A phenylalanine in a loop of the target, small ribosomal subunit protein bS6 from Candidatus Acidulodesulfobacterales, lies at the centre of the site studied here. The starting binder, a nanobody, gathers side chains from all three CDRs and its framework around this ring.

Target sequence: MTKGGILKNNIFSDINHNFPRKYETVIIINPDLDDSQYNQFIEKIKGIIVKENAEIISISDWGLRKLSYEIKKISKGRYVVIHFLAKSNVVAELERNLRNIEDCLRYQTVLFTNDLESSKEEAVNV

Starting nanobody: QVQLVESGGGLVQAGGSLRLSCAASGITVSKVDMGWYRQAPGKERELVAGIYANIDHTYYADSVKGRFTISRDNAKNTVYLQMNSLKPEDTAVYYCAAYEDGPDLKEYWGQGTQVTVSS

Here is the predicted structure of the unmutated complex.
Amino acid sequence: MTKGGILKNNIFSDINHNFPRKYETVIIINPDLDDSQYNQFIEKIKGIIVKENAEIISISDWGLRKLSYEIKKISKGRYVVIHFLAKSNVVAELERNLRNIEDCLRYQTVLFTNDLESSKEEAVNV
Amino acid sequence: QVQLVESGGGLVQAGGSLRLSCAASGITVSKVDMGWYRQAPGKERELVAGIYANIDHTYYADSVKGRFTISRDNAKNTVYLQMNSLKPEDTAVYYCAAYEDGPDLKEYWGQGTQVTVSS
């Protein structure tokens, strides 16, 4: 069991040394925004990412989609997926801003890792 | 035991070229993100270039864009930094780093190789 207790904080703290990592943020946006409001929302998000010296890889507009859990009358949201390179502190700043934007219904950021089925197959077992 | 060993540094005149190598063992370069850093005397270590596993994406600091190229040779388990049009301000110790995937974000460093660019 190699969880942080034995290896101390050398594994869990300052492990980044400012190396930009790949992140994916999925944002669910108020479906009722008009085009102008939507563009302003997107430019605000871009601005936050760039201001923190991060690099946007792609922004994908997935359009209106039903929310995966229709527990209530949560009907649809506009999905945007942003891939970006960033240092560890940028995610916190981005999510702080997203949390305070009323038209942002939901957000989730994950490390866009290399542990994918395709990468394992492509790496060829040695 | 993960080990990164840099080589290829040396003295070169301004405008010249060098190719740095980072030979890895104990880790597979195609499965991890890797970077080249440099540290000039009295300055903080700075990221120069990065190469990302599973995506043909590379990162370059503005100061080296168009002059430096990071690449990877999976058969030799080695990452390279081709440095062209070198300037005196590129003088530094260059370090290779590798980053393990996952929530731990564990990192490994080489011992560094000196690059000196004379004017």
């Amino acid at each position: 069991m190699t969880k942080g207790g034995i290896l101390k904080n050398n594994i869990f703290s300052d492990i980044n040394h400012n190396f930009p990592r790949k992140y994916e943020t999925v944002i669910i946006i108020n479906p009722d925004l008009d085009d102008s409001q939507y563009n302003q929302f997107i430019e605000k998000i871009k601005g936050i990412i760039v201001k923190e010296n991060a690099e946007i890889i792609s922004i994908s507009d997935w359009g209106l989609r039903k929310l995966s859990y229709e527990i209530k009358k949560i009907s649809k949201g506009r999905y945007v997926v942003i891939h970006f390179l960033a240092k560890s502190n940028v995610v916190a700043e981005l999510e702080r801003n997203l949390r305070n934007i009323e038209d942002c219904l939901r957000y989730q950021t994950v490390l866009f890792t290399n542990d994918l089925e395709s990468s394992k197959e492509e790496a060829v077992n040695v | 035991q993960v080990q990164l060993v840099e080589s290829g540094g040396g003295l070169v005149q301004a405008g010249g070229s060098l190719r740095l190598s980072c030979a890895a063992s104990g880790i597979t370069v195609s499965k991890v993100d890797m970077g080249w850093y440099r540290q000039a005397p009295g300055k903080e270590r700075e990221l120069v270039a990065g190469i990302y596993a599973n995506i043909d994406h590379t990162y370059y600091a503005d100061s080296v864009k168009g002059r430096f190229t990071i690449s990877r040779d999976n058969a030799k388990n080695t990452v390279y930094l081709q440095m062209n049009s070198l300037k005196p301000e590129d003088t530094a110790v260059y370090y290779c780093a590798a980053y393990e995937d996952g929530p731990d974000l564990k990192e490994y460093w080489g011992q560094g190789t000196q690059v000196t660019v004379s004017s």

All structures and binding changes described here are computed predictions rather than experimental observations. Residues are numbered sequentially along each chain, not by an antibody scheme.

At the start, binder D33, L47, Y52 and Y99 surround that phenylalanine, target F19. CDR2 also covers target P20, K22 and L85, CDR3 reaches target R21 and N114, and framework residues Y37 and W109 rest against target H17. Each trial modifies the parent, meaning the best design so far, and is compared with it.

## Trial 1: N54G

N54G in CDR2 leaves computed binding about the same. The asparagine lies against target N114, which the glycine only grazes. The pose shifts, and binder E107 loses its hydrogen bond to target H17. Neither contact appears essential at this stage, and the parent is kept.

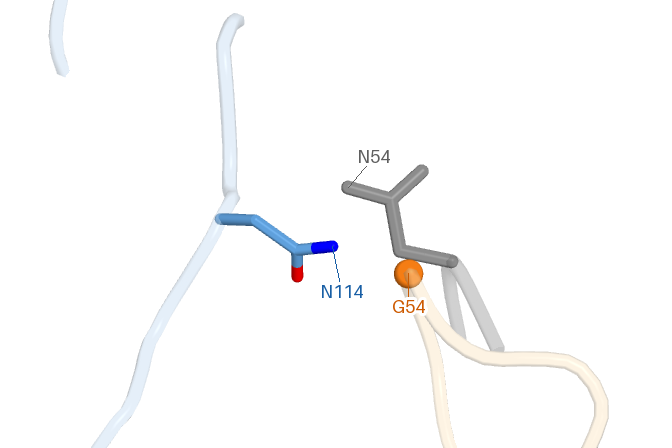
N54G beside target N114, with the parent laid onto the new pose; in close-ups the old side chain is gray, the new one orange and target residues blue. Each close-up shows one of several predicted models, with close polar atoms joined by dashes; a bond that most other predictions lack is treated as absent in the text.

## Trial 2: Y52H

With Y52H in CDR2, the nanobody is predicted to bind worse. The tyrosine touches target F19, P20, K22 and L85 and hydrogen-bonds to the P20 backbone. The variant cannot be placed with confidence, but a smaller, more polar ring probably fails to span this largely nonpolar patch.

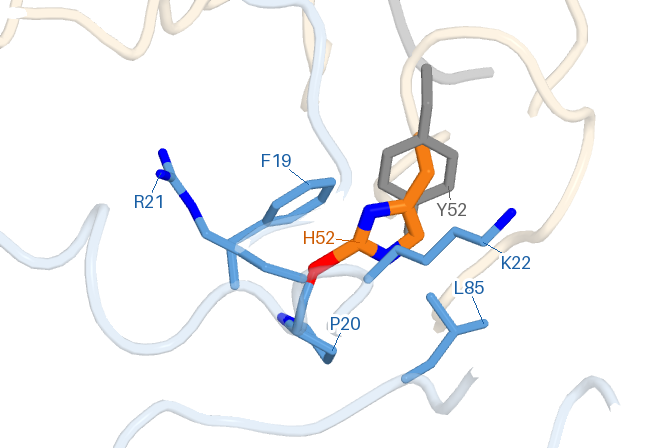
Y52H with target F19, P20, R21, K22 and L85.

## Trial 3: Y52R

Computed binding goes down with Y52R, and no reliable pose emerges. Arginine has reach but lacks the aromatic ring, and it would bring a positive charge near target K22. Both replacements suggest that this position suits tyrosine's combination of a broad ring and a hydroxyl, and Y52 stays.

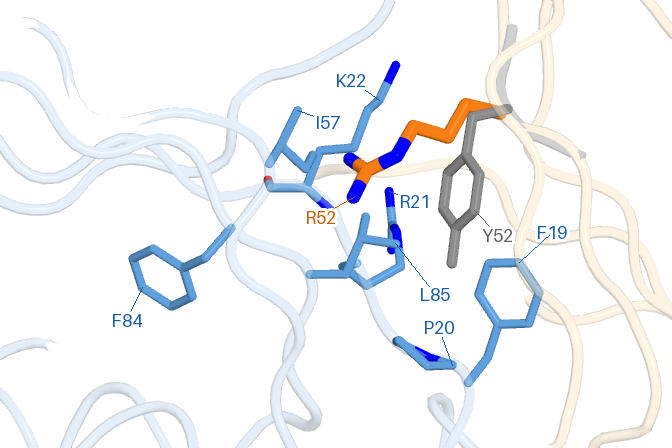
Y52R laid onto the parent's pose, among target residues including F19, P20, K22 and L85.

## Trial 4: I55V

I55V in CDR2 is predicted to bind better. Isoleucine contacts target K22, whereas valine, in a shifted pose, meets both K22 and target F112. Removing one carbon while keeping a branched, nonpolar side chain may let the loop settle closer to the target. I55V is carried forward.

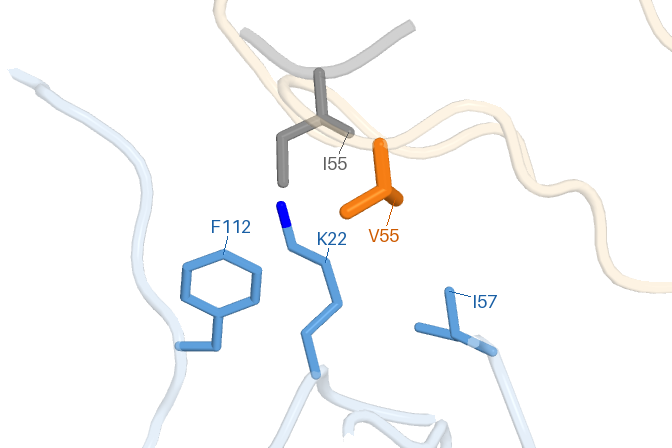
I55V with target K22, I57 and F112.

## Trial 5: H57I/Y108W

H57I/Y108W, in CDR2 and CDR3 respectively, sends computed binding down. In the parent, binder H57 hydrogen-bonds to target E55 and lies against target I57 and L85. The new isoleucine still touches target E55 and I57, but it cannot form the hydrogen bond and no longer reaches L85. Binder V55 also loses target F112.

Binder W108 gains a contact with target I6 where tyrosine had no steady partner, and binder Q111 meets target G4. The CDR2 losses plausibly outweigh these gains, although neither substitution is tested alone. Both are dropped.

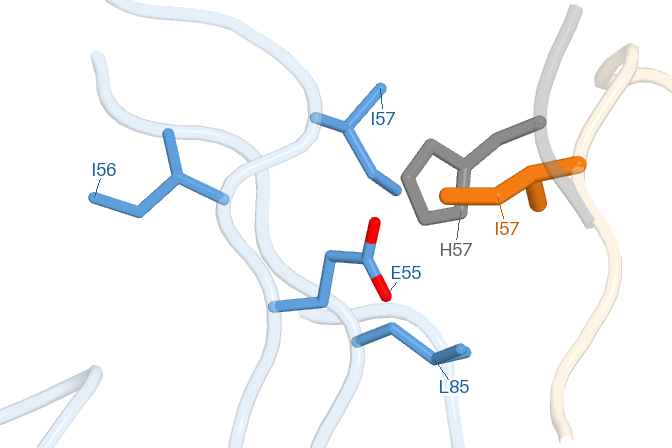
Binder H57I with target E55, I56, I57 and L85.

## Trial 6: D33Y

The CDR1 variant D33Y is predicted to bind far worse. In the parent, the aspartate sits against target F19 and forms a salt bridge with target K22. The variant has no dependable pose, so the explanation is an inference: tyrosine removes the complementary charge and adds bulk at the crowded centre of the interface. D33 is retained.

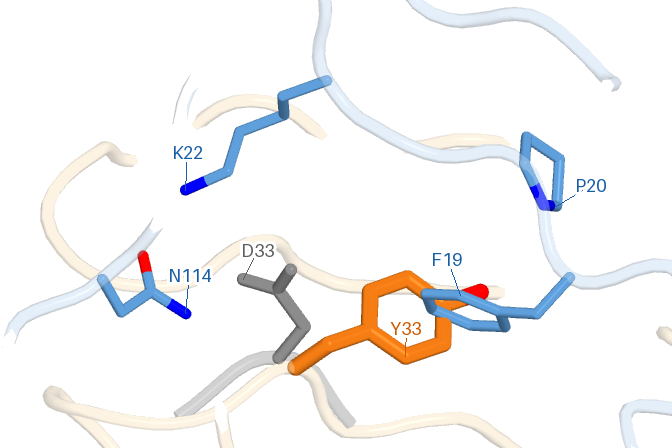
D33Y laid onto the parent's pose, with target F19, P20, K22 and N114.

## Trial 7: Y108S

Y108S in CDR3 makes little difference to computed binding. Neither side chain holds a steady contact with the target, which may be why the ring is dispensable. The pose shifts and brings binder N54 against target N114, without evident benefit. The parent stands.

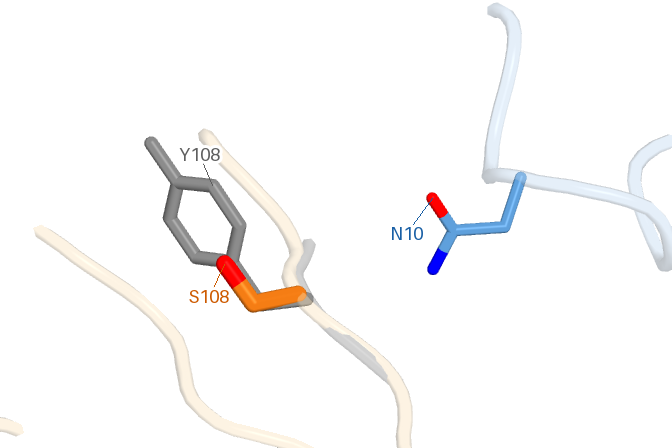
Y108S near target N10, with the parent laid onto the new pose.

## Trial 8: E100D

Computed binding is essentially unchanged by E100D in CDR3. The substitution keeps the negative charge and shortens a side chain that has no lasting target partner in either form. Binder N54 again meets target N114 as the pose adjusts, and the substitution is not adopted.

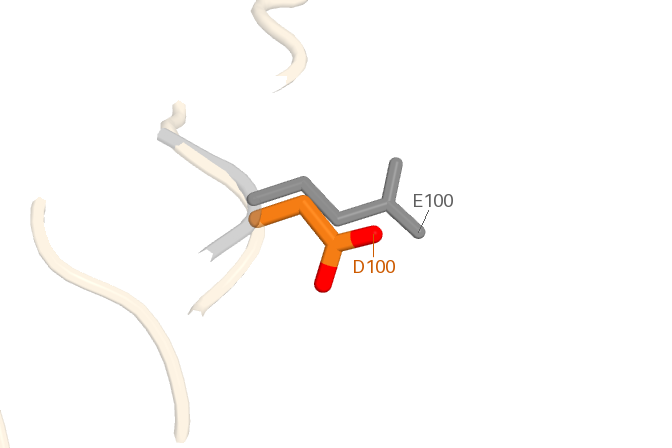
E100D, with the parent laid onto the new pose and no target residue close enough to draw.

## Trial 9: Y108N

Y108N is predicted to bind about as well as the parent, which is kept. The pose moves, but asparagine engages the target no more steadily than tyrosine does. As with serine, a small polar residue seems acceptable here without adding anything.

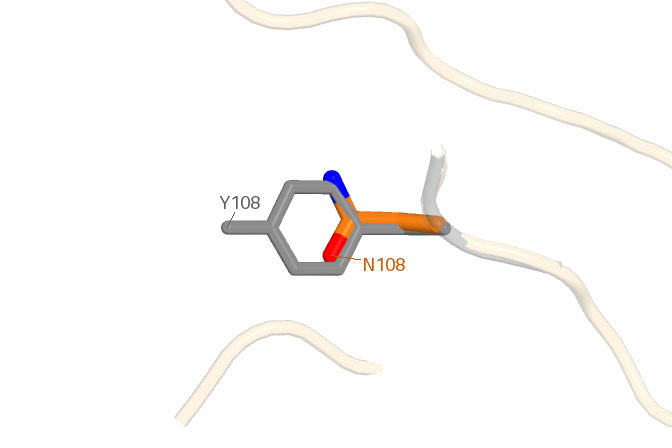
Y108N, with the parent laid onto the new pose and no target residue near enough to show.

## Trial 10: T28I/G35R

Computed binding goes down sharply with the CDR1 pair T28I/G35R, and both are discarded. Binder T28 has no regular target contact, while G35 just brushes target F19. The variant's placement is uncertain. A long, charged arginine may not fit where glycine leaves room for the F19 ring, but a contribution from T28I cannot be excluded.

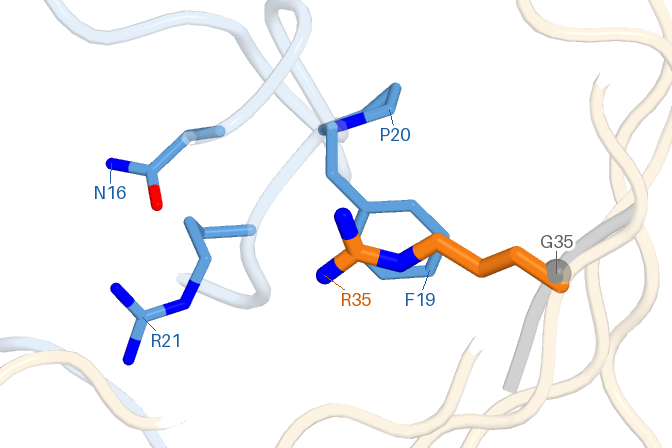
G35R laid onto the parent's pose, with target N16, F19, P20 and R21.

## Trial 11: D101S

With D101S in CDR3, the design is predicted to bind worse. The parent's aspartate touches target T113 and hydrogen-bonds to both the backbone and the side chain of target N114. No trustworthy pose is found for the variant. Serine, being shorter and uncharged, probably cannot sustain this polar network, and D101 stays.

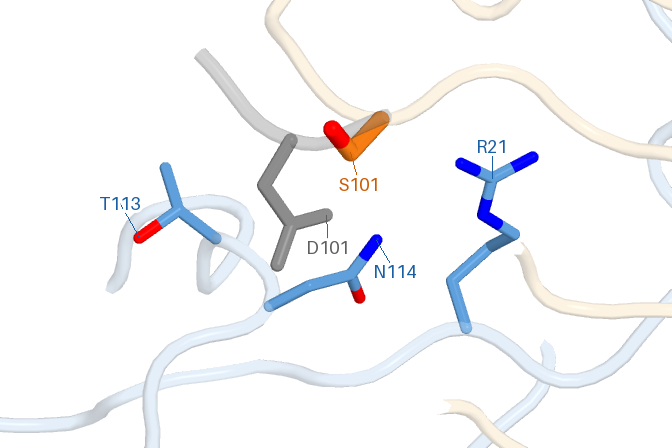
D101S with target R21, T113 and N114.

## Trial 12: K106P

K106P in CDR3 brings computed binding far down and is not kept. The lysine has no steady target contact and the variant cannot be positioned reliably, so contacts do not explain the result. Proline restricts the backbone and removes an amide hydrogen, which could distort the loop that presents binder D101 and L105.

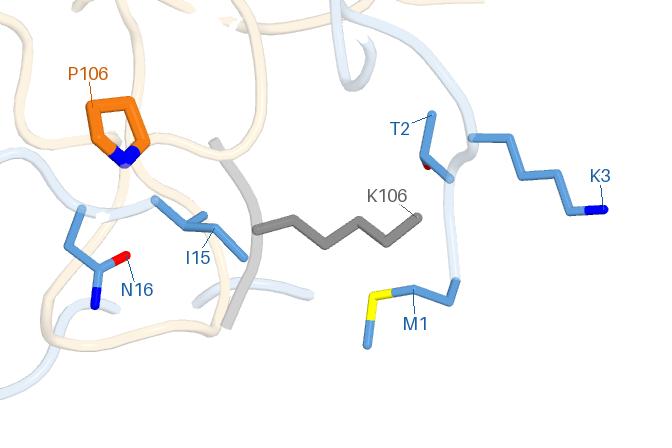
K106P laid onto the parent's pose, with target M1, T2, K3, I15 and N16.

## Trial 13: D33N/D104V

D33N/D104V is predicted to bind far worse and yields no convincing pose. Asparagine preserves the size of binder D33 but not the charge behind its salt bridge with target K22. Binder D104, in CDR3, has no persistent target partner. Together with D33Y, this is consistent with a need for negative charge at position 33, although D104V might also disturb CDR3. Both aspartates remain.

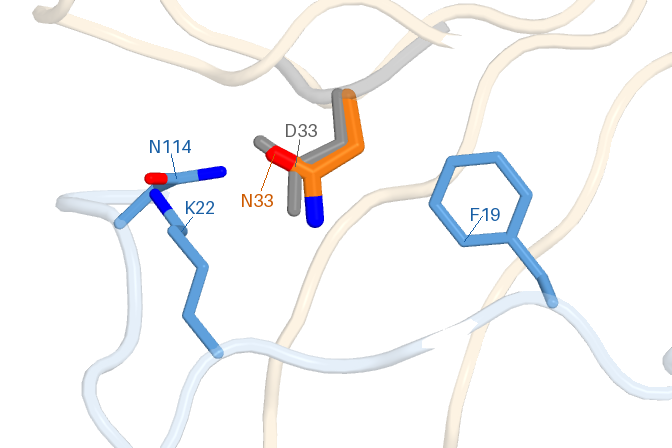
D33N laid onto the parent's pose, with target F19, K22 and N114.

## Trial 14: G102T/L105H

With G102T/L105H in CDR3, computed binding goes up. Binder G102 has no steady contact, whereas T102 hydrogen-bonds through its backbone to target R21. Binder H105 keeps the leucine's contact with R21, adds a hydrogen bond to it and reaches target F19. In the shifted pose, the backbone of binder P103 also bonds to R21, and binder D101 gains a salt bridge with target K22.

The loop appears to offer the arginine a better set of hydrogen-bond acceptors. The gain cannot be assigned to either substitution alone, and both are carried forward.

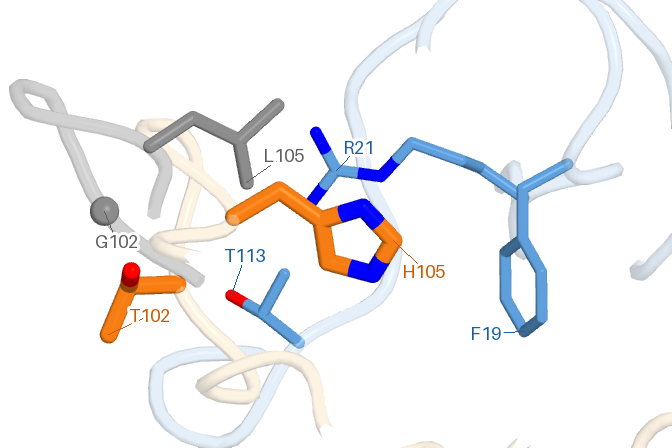
G102T/L105H with target F19, R21 and T113, the parent laid onto the new pose.

## Trial 15: N54F/Y59K

The CDR2 pair N54F/Y59K is predicted to bind far worse. In the parent, binder N54 hydrogen-bonds to target N114 and binder Y59 rests on target P20; the variant's pose is unresolved. Phenylalanine cannot make that hydrogen bond, and lysine removes a ring from beside the proline. Since glycine is tolerated at position 54 in the starting design, added bulk may matter more there than the lost amide. Neither substitution is kept.

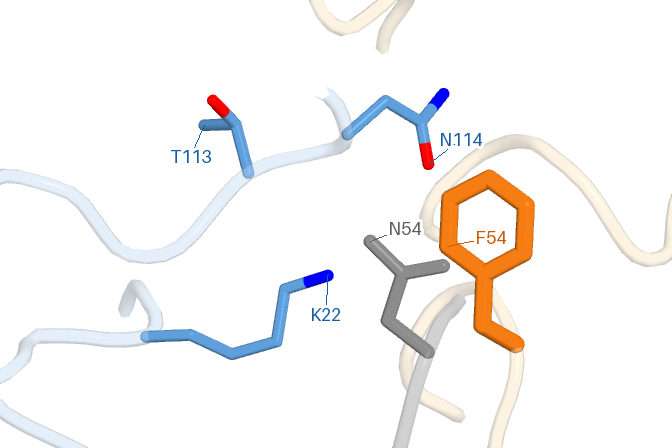
N54F laid onto the parent's pose, with target K22, T113 and N114.

## Trial 16: A53T

Computed binding goes up with A53T in CDR2. Alanine and threonine make the same backbone hydrogen bond to target K22, so the contacts do not account for the gain. The branched side chain may steady the loop next to binder Y52. A53T joins the parent.

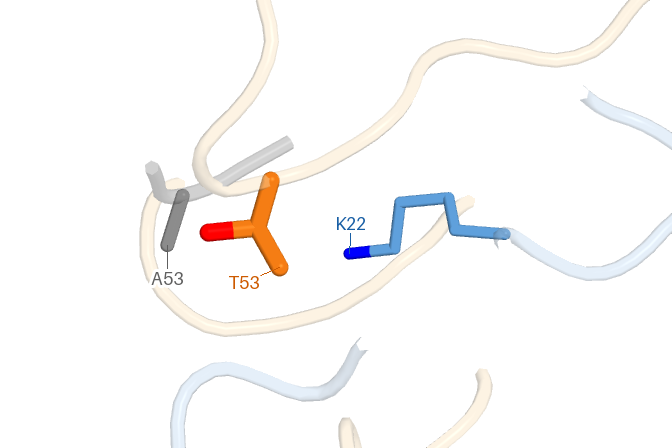
A53T with target K22.

## Trial 17: E107S

E107S in CDR3 leaves computed binding roughly level. By now the glutamate only skims target I15 and H17, and serine, in a shifted pose, has no steady contact. Such marginal contacts seem to contribute little, and the parent is unchanged.

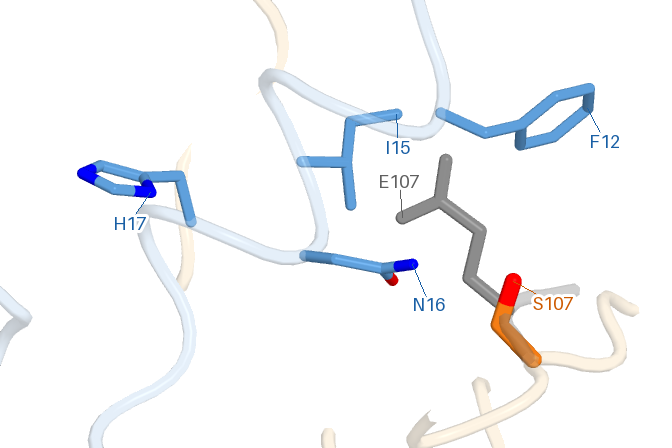
E107S with target F12, I15, N16 and H17.

## Trial 18: Y59K

Y59K alone is predicted to bind worse and is not adopted. Like tyrosine, lysine touches target P20 and L85, and it adds a salt bridge with target E55 as the pose shifts. A flexible chain probably covers these nonpolar residues less well than a ring, and the ion pair may not repay the cost of shedding water. The larger drop in trial 15 suggests that N54F does additional harm, although the parents differ at position 53.

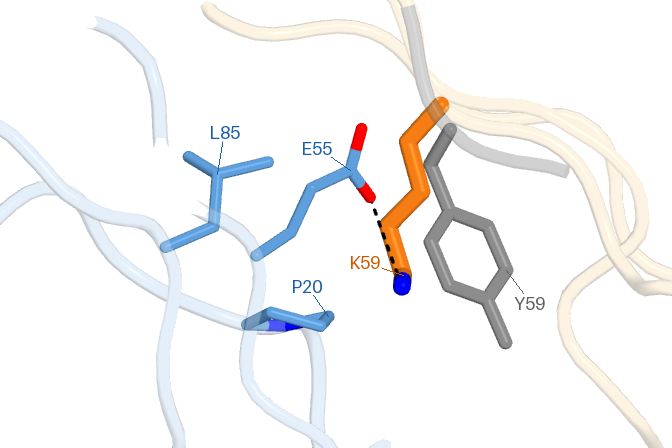
Y59K with target P20, E55 and L85.

## The final design

The best design is that of trial 16. It carries A53T/I55V/G102T/L105H and is predicted to bind far better than the starting nanobody, with moderate confidence in the modelled interface.

Final nanobody: QVQLVESGGGLVQAGGSLRLSCAASGITVSKVDMGWYRQAPGKERELVAGIYTNVDHTYYADSVKGRFTISRDNAKNTVYLQMNSLKPEDTAVYYCAAYEDTPDHKEYWGQGTQVTVSS

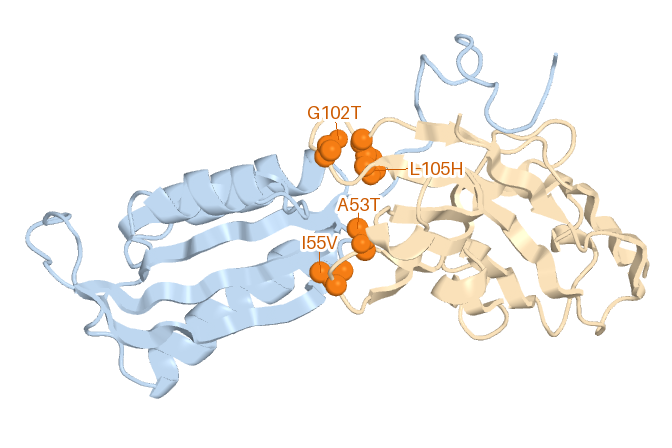
The final complex, with the target pale blue, the binder pale orange and side chains that differ from the start as orange spheres.

## What the predictions favor

The predictions favor a largely aromatic and nonpolar cover over target F19, P20 and L85. Binder Y52 and Y59 outperform every replacement tried. Binder L47 and Y99 complete the cover, and Y37 and W109 hold target H17, though these positions are untested. At the edge, valine is preferred to isoleucine at binder position 55, near target F112, and histidine at 57 appears useful for combining packing with a hydrogen bond to target E55.

Around this core, the predictions favor acidic and hydrogen-bonding partners. Binder D33 and D101 pair with target K22, and D101 and N54 bond to target N114. Threonine is preferred to alanine at binder position 53, and T102 together with H105 gives a CDR3 whose backbone engages target R21.

The changes to avoid are removing the charge at binder 33 or 101, replacing the tyrosine at 52 or 59, and placing proline at 106. Bulky residues at 35 and 54 are also suspect, on the evidence of paired substitutions only. Binder positions 100, 107 and 108 tolerate the small polar residues tried, but offer no predicted gain from them.